The starting design is a 123-residue nanobody: QVQLQESGGGLVQPGGSLRLSCAASGFTFGSYRMNWVRQAPGEGREWVSSISYKGRYTYYADSVKGRFTIARDNVKNTLYLLMDSLKSDDTAVYYCARRLNAGGNSMEAYDSWGQGTQVTVSS

Its target is a DUF4258 domain-containing protein from Actinomycetes: MVLTYTYHARQRMRRRRVAEADVEHALRHHVERVTTPKDSIRYRGPGVNGGILKVWVVPDAGLTADKIIKSVAWDGVGDD

Predicted starting complex, target first:
């Protein structure tokens, strides 16, 4: 799986202390995948230490595991 | 005065099964995502599994996915870990842990821990 990070995603990762390993783990083991109104796909899955991460990606063509990461955020209290 | 008390550990052969329980008191159990974290001899703590507040989402580390099942009962304030197909690498002390909701990727986000229950898998 090859991930490409936008400038915005890199800024969010630095500010929110999200490692590339967290994004990879969350995508590999996601429990939720939804299309958003802003022309993206949002994944929800676990990072490596038990935080739950939301990952927004550019909609893919479905033939590759490679993804372009648009944004990231740690999951909040009200997501059940 | 958060209290978490694990039970159900023991000695099993490879391929065996165990069911761990964690009794919770002193806080509103159903308002927290709950977690299992383990520590093998001579190693750091390793996150194992998490479950969302009402149990809708379950999360697993790579090393246990497909073999372990986390569950909760918010009426009985109890967290469970059903462990199947146990391997020697699963030998560890297993902790029930509460995590701060805004804790990000830090192990320091686990703010309450049980005493732990020993699981030993040996042939």
């Amino acid at each position: 799986m090859v991930l490409t990070y936008t400038y915005h995603a890199r800024q969010r990762m630095r500010r929110r202390r999200v490692a590339e390993a967290d994004v990879e783990h969350a995508l590999r083991h996601h429990v939720e995948r939804v299309t958003t109104p802003k022309d993206s796909i949002r994944y929800r899955g676990p990072g490596v230490n038990g935080g739950i991460l939301k990952v927004w990606v550019v909609p893919d063509a479905g033939l590759t595991a490679d993804k372009i990461i648009k944004s990231v955020a740690w999951d909040g209290v009200g997501d059940d | 005065q958060v209290q978490l008390q694990e039970s159900g550990g023991g000695l099993v052969q490879p391929g065996g099964s165990l069911r761990l329980s964690c009794a919770a008191s002193g806080f509103t159990f159903g308002s927290y995502r709950m977690n299992w974290v383990r520590q093998a001899p001579g190693e750091g703590r390793e996150w194992v599994s998490s479950i969302s507040y009402k149990g809708r989402y379950t999360y697993y580390a790579d090393s246990v996915k497909g073999r372990f099942t986390i569950a909760r009962d918010n009426v009985k304030n109890t967290l469970y870990l059903l462990m199947d197909s146990l391997k020697s690498d699963d030998t560890a002390v297993y902790y029930c842990a509460r995590r701060l909701n805004a804790g990000g990727n830090s192990m320091e986000a686990y703010d309450s821990w049980g005493q732990g229950t020993q699981v030993t898998v040996s042939s």

Numbering runs sequentially along each chain, without an antibody scheme. The binder's Arg33 in CDR1 forms a salt bridge with target Asp75, CDR2 gathers around target Asp80, and CDR3 and framework Trp47 meet target Asn49 and Gly50. All structures and effects of substitutions here are computed predictions, not measurements. Each round is compared with the reference, the best design so far.

## Round 1: R99H

Binder Arg99 hydrogen-bonds to the backbone of target Asn49 and rests against Gly50. How does R99H compare with the reference in affinity?

Result: It is predicted to fall short. His99 only grazes target Gly51, suggesting that histidine lacks the reach for this stretch of backbone.

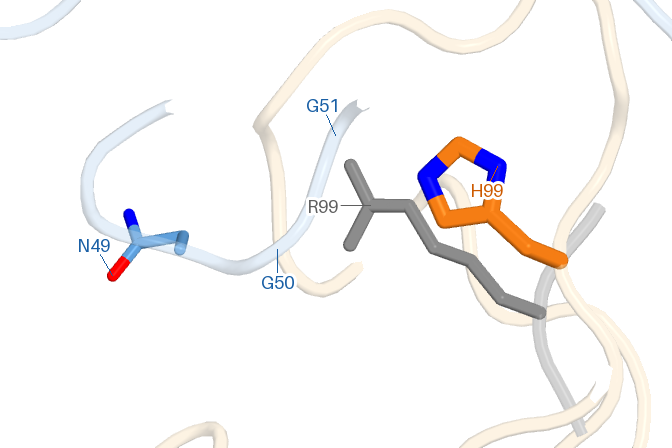
R99H beside target Asn49, Gly50 and Gly51, with the old side chain gray, the new one orange and target residues blue. Throughout, dashed lines are the polar contacts of just the one model drawn; the text goes by what most predictions agree on, which may be fewer bonds.

## Round 2: Y53A

Binder Tyr53 touches and hydrogen-bonds to target Val77 and Asp80. Is Y53A a substitution you would regret ordering?

Result: No, predicted binding improves, and it is kept. Ala53 touches target Gly78, while binder Tyr32 and Arg33 gain contacts with target Val77. Removing the ring may let this target loop settle against CDR1.

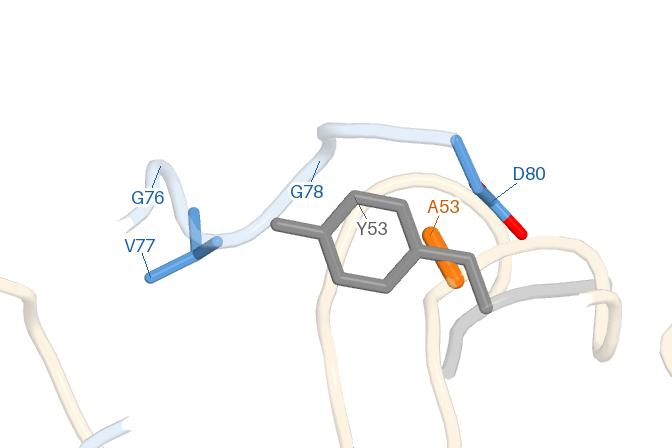
Y53A with target Gly76, Val77, Gly78 and Asp80.

## Round 3: S31Y, Y57F, N105H

Binder Ser31 grazes target Val77 and Gly78, Tyr57 hydrogen-bonds to target Glu32, and Asn105 contacts target Asp22, Asn49 and Trp74. Would swapping in S31Y, Y57F and N105H be an upgrade?

Result: Yes, a predicted upgrade, and all three carry forward. Tyr31 stays peripheral and Phe57 loses its hydrogen bond, but His105 adds contacts with target Arg17 and Ala19. That broader fit may help, though no substitution is isolated.

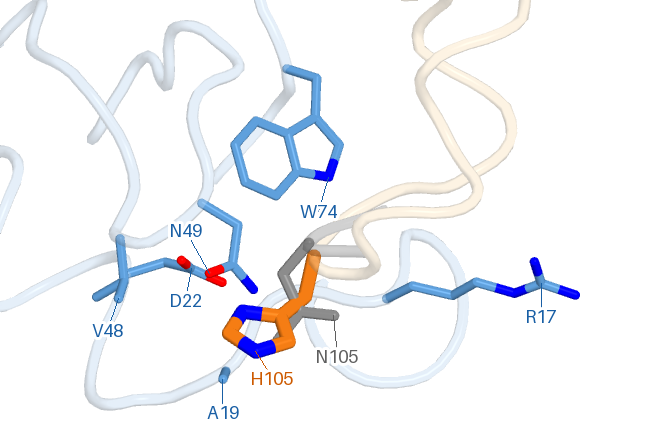
N105H with target Arg17, Ala19, Asp22, Asn49 and Trp74.

## Round 4: R33F, G104S

Binder Arg33 contacts target Ile52, Asp75 and Gly76, while Gly104 skims target Arg16, Arg17 and Trp74. Do R33F and G104S make a better binder?

Result: No, a far worse one is predicted. Phe33 trades the salt bridge for packing, Ser104 presses on target Arg17, and binder Arg99 loses target Asn49 and Gly50. Serine may disturb CDR3, but the two effects are not separated.

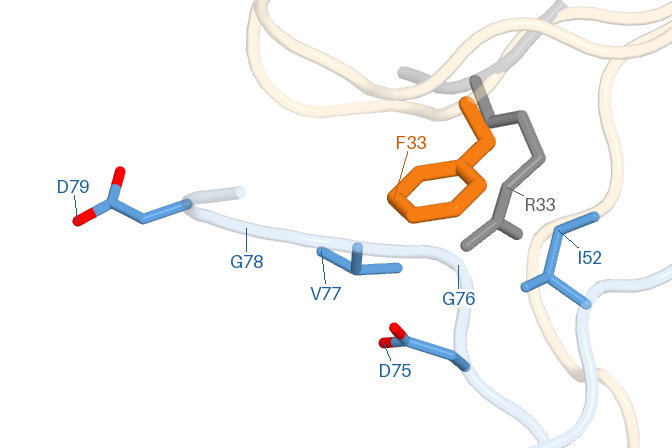
R33F with target Ile52, Asp75, Gly76 and Val77.

## Round 5: R33F, S52T, R56S

Binder Arg33 pairs with target Asp75, and Ser52 and Arg56 both contact target Asp80. How does a variant with R33F, S52T and R56S compare?

Result: It is predicted to outperform the reference and replaces it. Phe33 lies against target Ile52, Asp75, Gly76 and Val77, while Thr52 and Ser56 both hydrogen-bond to target Asp80. Small hydroxyl groups suit a carboxylate, and the salt bridge appears dispensable in this combination.

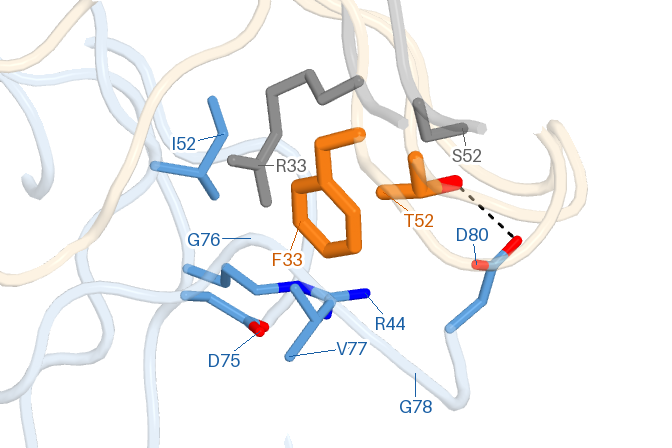
R33F and S52T with target Ile52, Asp75, Val77 and Asp80.

## Round 6: R99N, G104N

Binder Arg99 lies along target Gly50 and Gly51, and Gly104 brushes target Arg16, Arg17 and Trp74. Would you regret ordering R99N with G104N?

Result: Probably; predicted binding gets much worse. The nanobody docks differently, with the asparagines near target Thr35 and Ala61. Shortening residue 99, replacing the flexible glycine, or both may undermine the earlier fit.

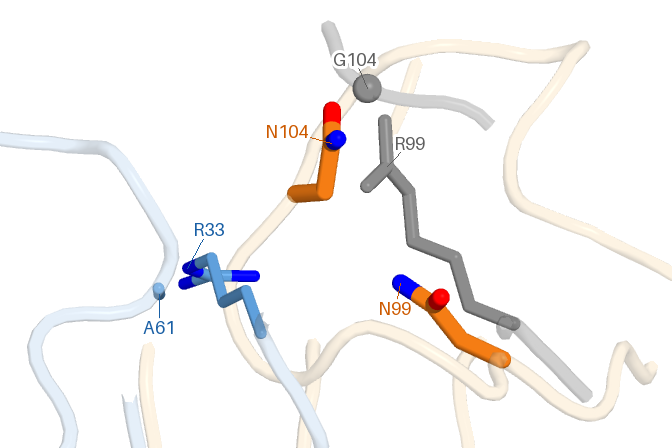
R99N and G104N in overlaid designs, with target Arg33 and Ala61.

## Round 7: Y31W, N101V, A102E

Binder Tyr31 touches target Val77 and Gly78, Asn101 hydrogen-bonds to the backbone of target Trp74, and Ala102 grazes target Arg17. Suppose someone swaps in Y31W, N101V and A102E. Is that an upgrade?

Result: No, a large predicted downgrade, with no reliable placement on the target. Valine cannot make asparagine's side-chain hydrogen bond, but there are no trustworthy contacts to identify the cause.

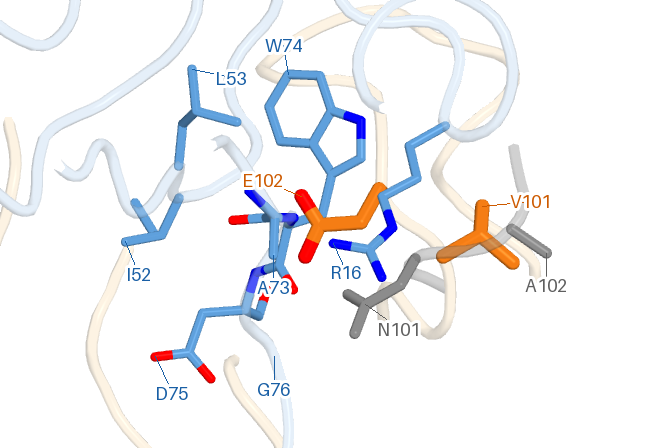
N101V and A102E overlaid on the reference, with target Arg16, Trp74 and Asp75.

## Round 8: A53K, F57Y, H105N

Binder Ala53 bonds through its backbone to target Asp80. Phe57 touches target Val31, Glu32 and Arg44, and His105 meets target Arg17, Asp22 and Asn49. Do A53K, F57Y and H105N improve the binder?

Result: No, it is predicted to be far worse. Lys53 shifts to target Asp79, and binder Tyr31 loses target Val77 and Gly78, although Tyr57 and Asn105 each gain a hydrogen bond. Bulk at position 53 may be unwelcome, consistent with round 2.

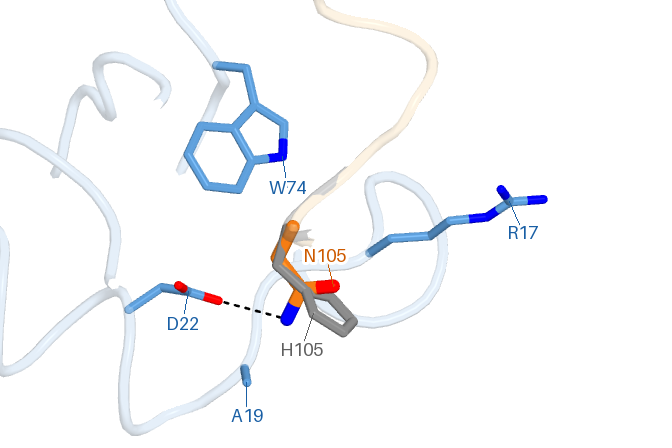
H105N with target Arg17, Ala19, Asp22 and Trp74.

## Round 9: T58K, L100E

Binder Thr58 scarcely reaches target Val31, and Leu100 makes no consistent contact. How does T58K with L100E compare with the reference?

Result: It comes out ahead in predicted affinity, and both are kept. Neither new residue gains a contact, so the contacts do not explain the improvement.

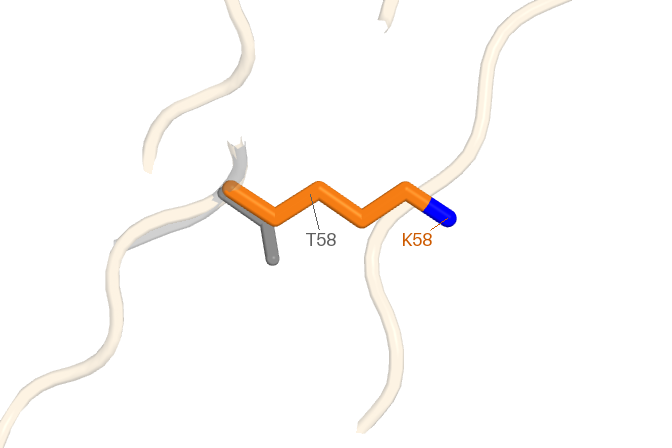
T58K, with no target residue close enough to draw.

## Round 10: F33L

Binder Phe33 spans target Ile52, Asp75, Gly76 and Val77. Is F33L an order you would regret?

Result: Probably; predicted binding drops sharply. Leu33 touches only target Ile52 and Gly78, and binder Tyr31 loses packing. A new salt bridge from binder Glu100 to target Arg17 does not compensate. The broad ring likely supports the target loop better than leucine can.

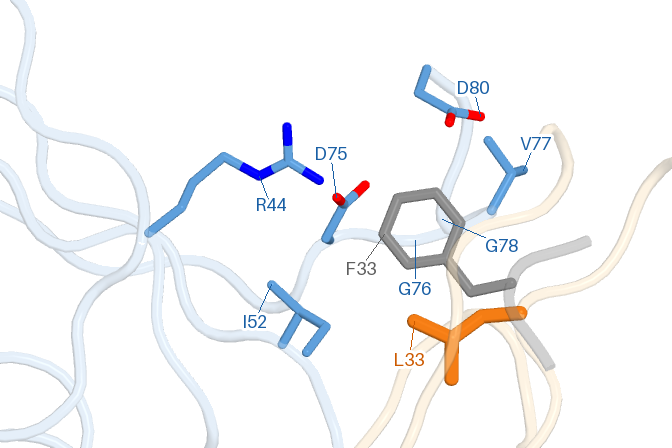
F33L with target Ile52, Asp75, Gly76, Val77 and Gly78.

## Round 11: S56D, M107P

Binder Ser56 hydrogen-bonds to target Asp80, and Met107 rests on target Asn49. Would S56D with M107P be an upgrade?

Result: No, a steep predicted downgrade, and no dependable complex emerges. Aspartate could repel target Asp80 and proline could distort CDR3; either might be responsible.

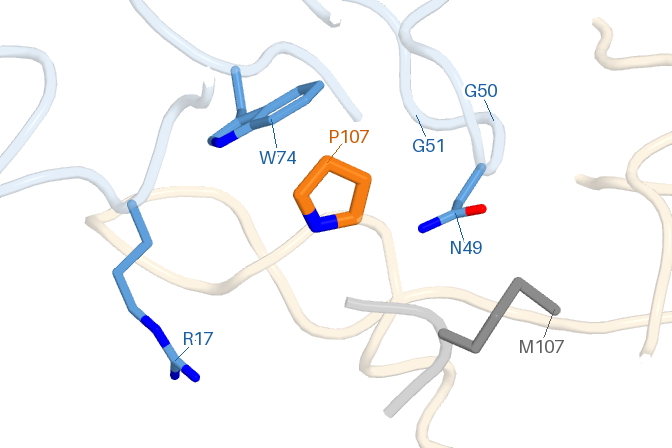
M107P overlaid on the reference, with target Arg17, Asn49 and Trp74.

## Round 12: T52S, H105N

Binder Thr52 hydrogen-bonds to target Asp80, and His105 contacts target Arg17, Ala19, Asp22 and Asn49. Do T52S and H105N make this a better binder?

Result: No, a much worse one in the prediction. Ser52 retains its bond, Asn105 exchanges target Ala19 for Trp74, and binder Phe57 and Tyr59 lose target Arg44. Threonine's methyl group or histidine's ring may help seat the wider interface.

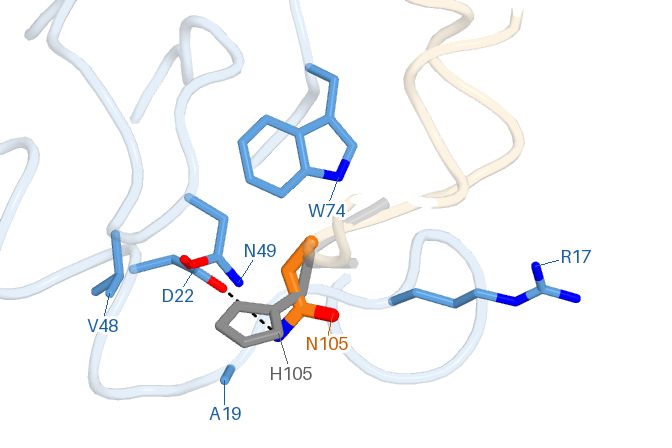
H105N among target Arg17, Ala19, Asp22, Asn49 and Trp74.

## Round 13: R99H, G103E

Binder Arg99 covers target Gly50 and Gly51, while Gly103 skims target Arg17. How does R99H with G103E compare in affinity?

Result: It is predicted to fall far short of the reference. The binder changes position, leaving His99 near target Thr35 and Glu103 beside the like-charged target Asp60. As in round 6, arginine and a glycine are both replaced, so either loss may drive the move.

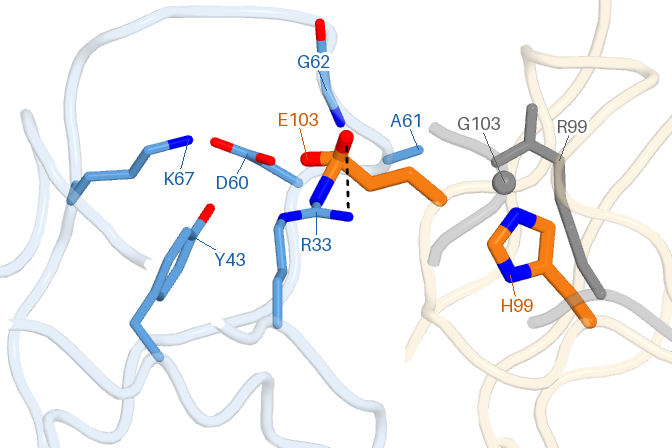
G103E and R99H in overlaid designs, with target Asp60, Ala61 and Gly62.

## Round 14: Y32N, Y59W, G104I

Binder Tyr32 touches target Val77, and Tyr59 contacts target Val31, Arg44, Gly45 and Ile52. Binder Gly104 lies near target Arg17. Would you regret ordering Y32N, Y59W and G104I?

Result: Probably; predicted binding is far worse, and the binder's placement is uncertain. Lost packing at position 32 or crowding at 59 or 104 could each contribute.

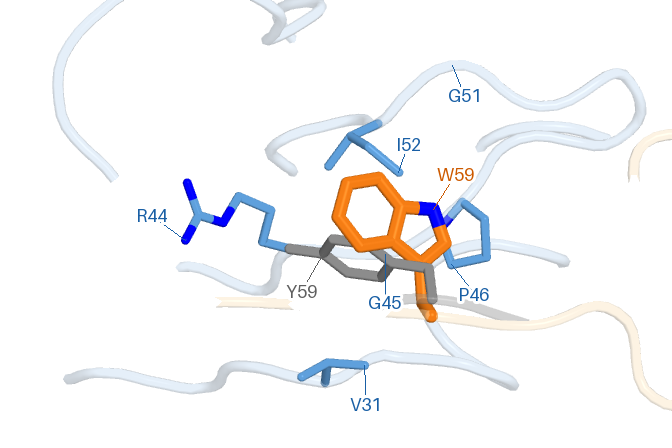
Y59W overlaid on the reference, with target Val31, Arg44, Gly45 and Ile52.

## Round 15: S56N, R99K

Binder Ser56 bonds to target Asp80, and Arg99 spans target Gly50 and Gly51. Suppose S56N and R99K go in. Is that an upgrade?

Result: No, a predicted downgrade. Asn56 preserves serine's contacts, but Lys99 loses target Gly50 and binder His105 loses one hydrogen bond to target Asn49. Arginine's flat guanidinium group may matter beyond its charge, though S56N could contribute.

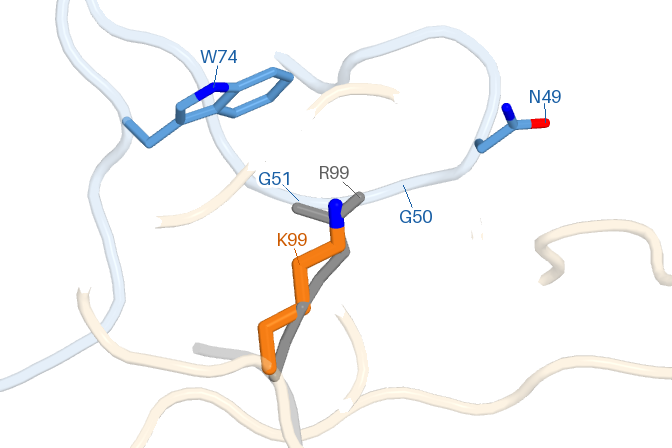
R99K with target Asn49, Gly50, Gly51 and Trp74.

## Round 16: Y32F

Binder Tyr32 sits against target Val77. Does Y32F make a better binder?

Result: No, predicted binding is about the same, and the reference keeps tyrosine. Phe32 makes the same contact, suggesting that the hydroxyl adds little.

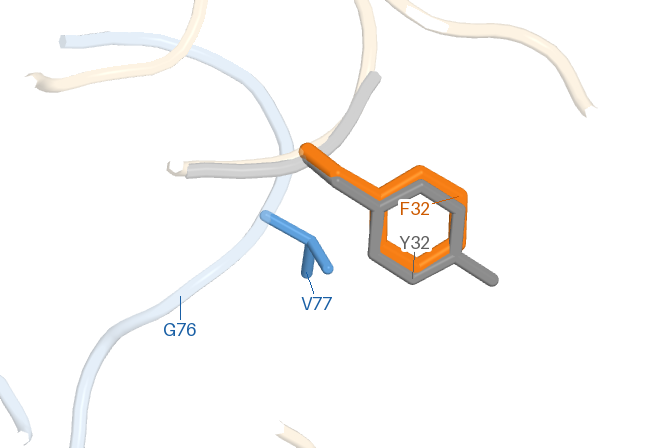
Y32F with target Gly76 and Val77.

## What the predictions favor

The best design overall is: QVQLQESGGGLVQPGGSLRLSCAASGFTFGYYFMNWVRQAPGEGREWVSSITAKGSFKYYADSVKGRFTIARDNVKNTLYLLMDSLKSDDTAVYYCARRENAGGHSMEAYDSWGQGTQVTVSS

It carries S31Y, R33F, S52T, Y53A, R56S, Y57F, T58K, L100E and N105H. Its interface is confidently modelled, and it is predicted to bind far better than the start.

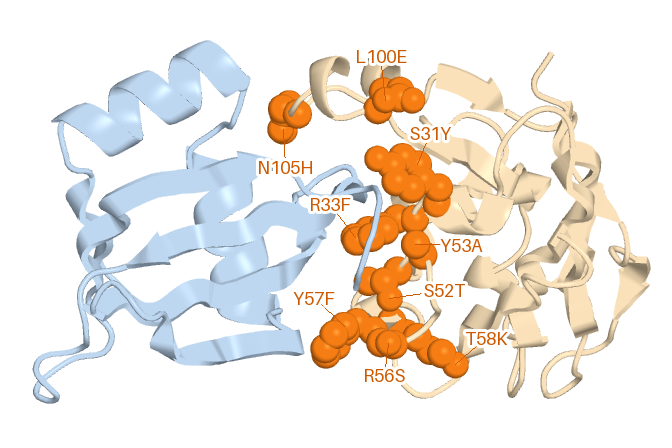
The final complex, with the target pale blue, the binder pale orange and side chains that differ from the start as orange spheres.

Against target Ile52 and the loop from Asp75 to Gly78, the predictions favor aromatic binder residues: phenylalanine over leucine at 33, tyrosine or phenylalanine at 32, and, less certainly, tyrosine at 31. Around target Asp80, they favor a small residue at 53 and hydroxyl groups at 52 and 56, alongside CDR2's backbone hydrogen bonds. Binder Phe57 and Tyr59 cover target Val31 and Arg44.

Around target Asn49 to Gly51, the favored design retains binder Trp47, Arg99, Met107 and Tyr110, with His105 bridging to target Asp22. The predictions argue against replacing Arg99. They also discourage bulk at 53 and, from combined substitutions only, an acid at 56, proline at 107, or side chains in place of Gly103 and Gly104.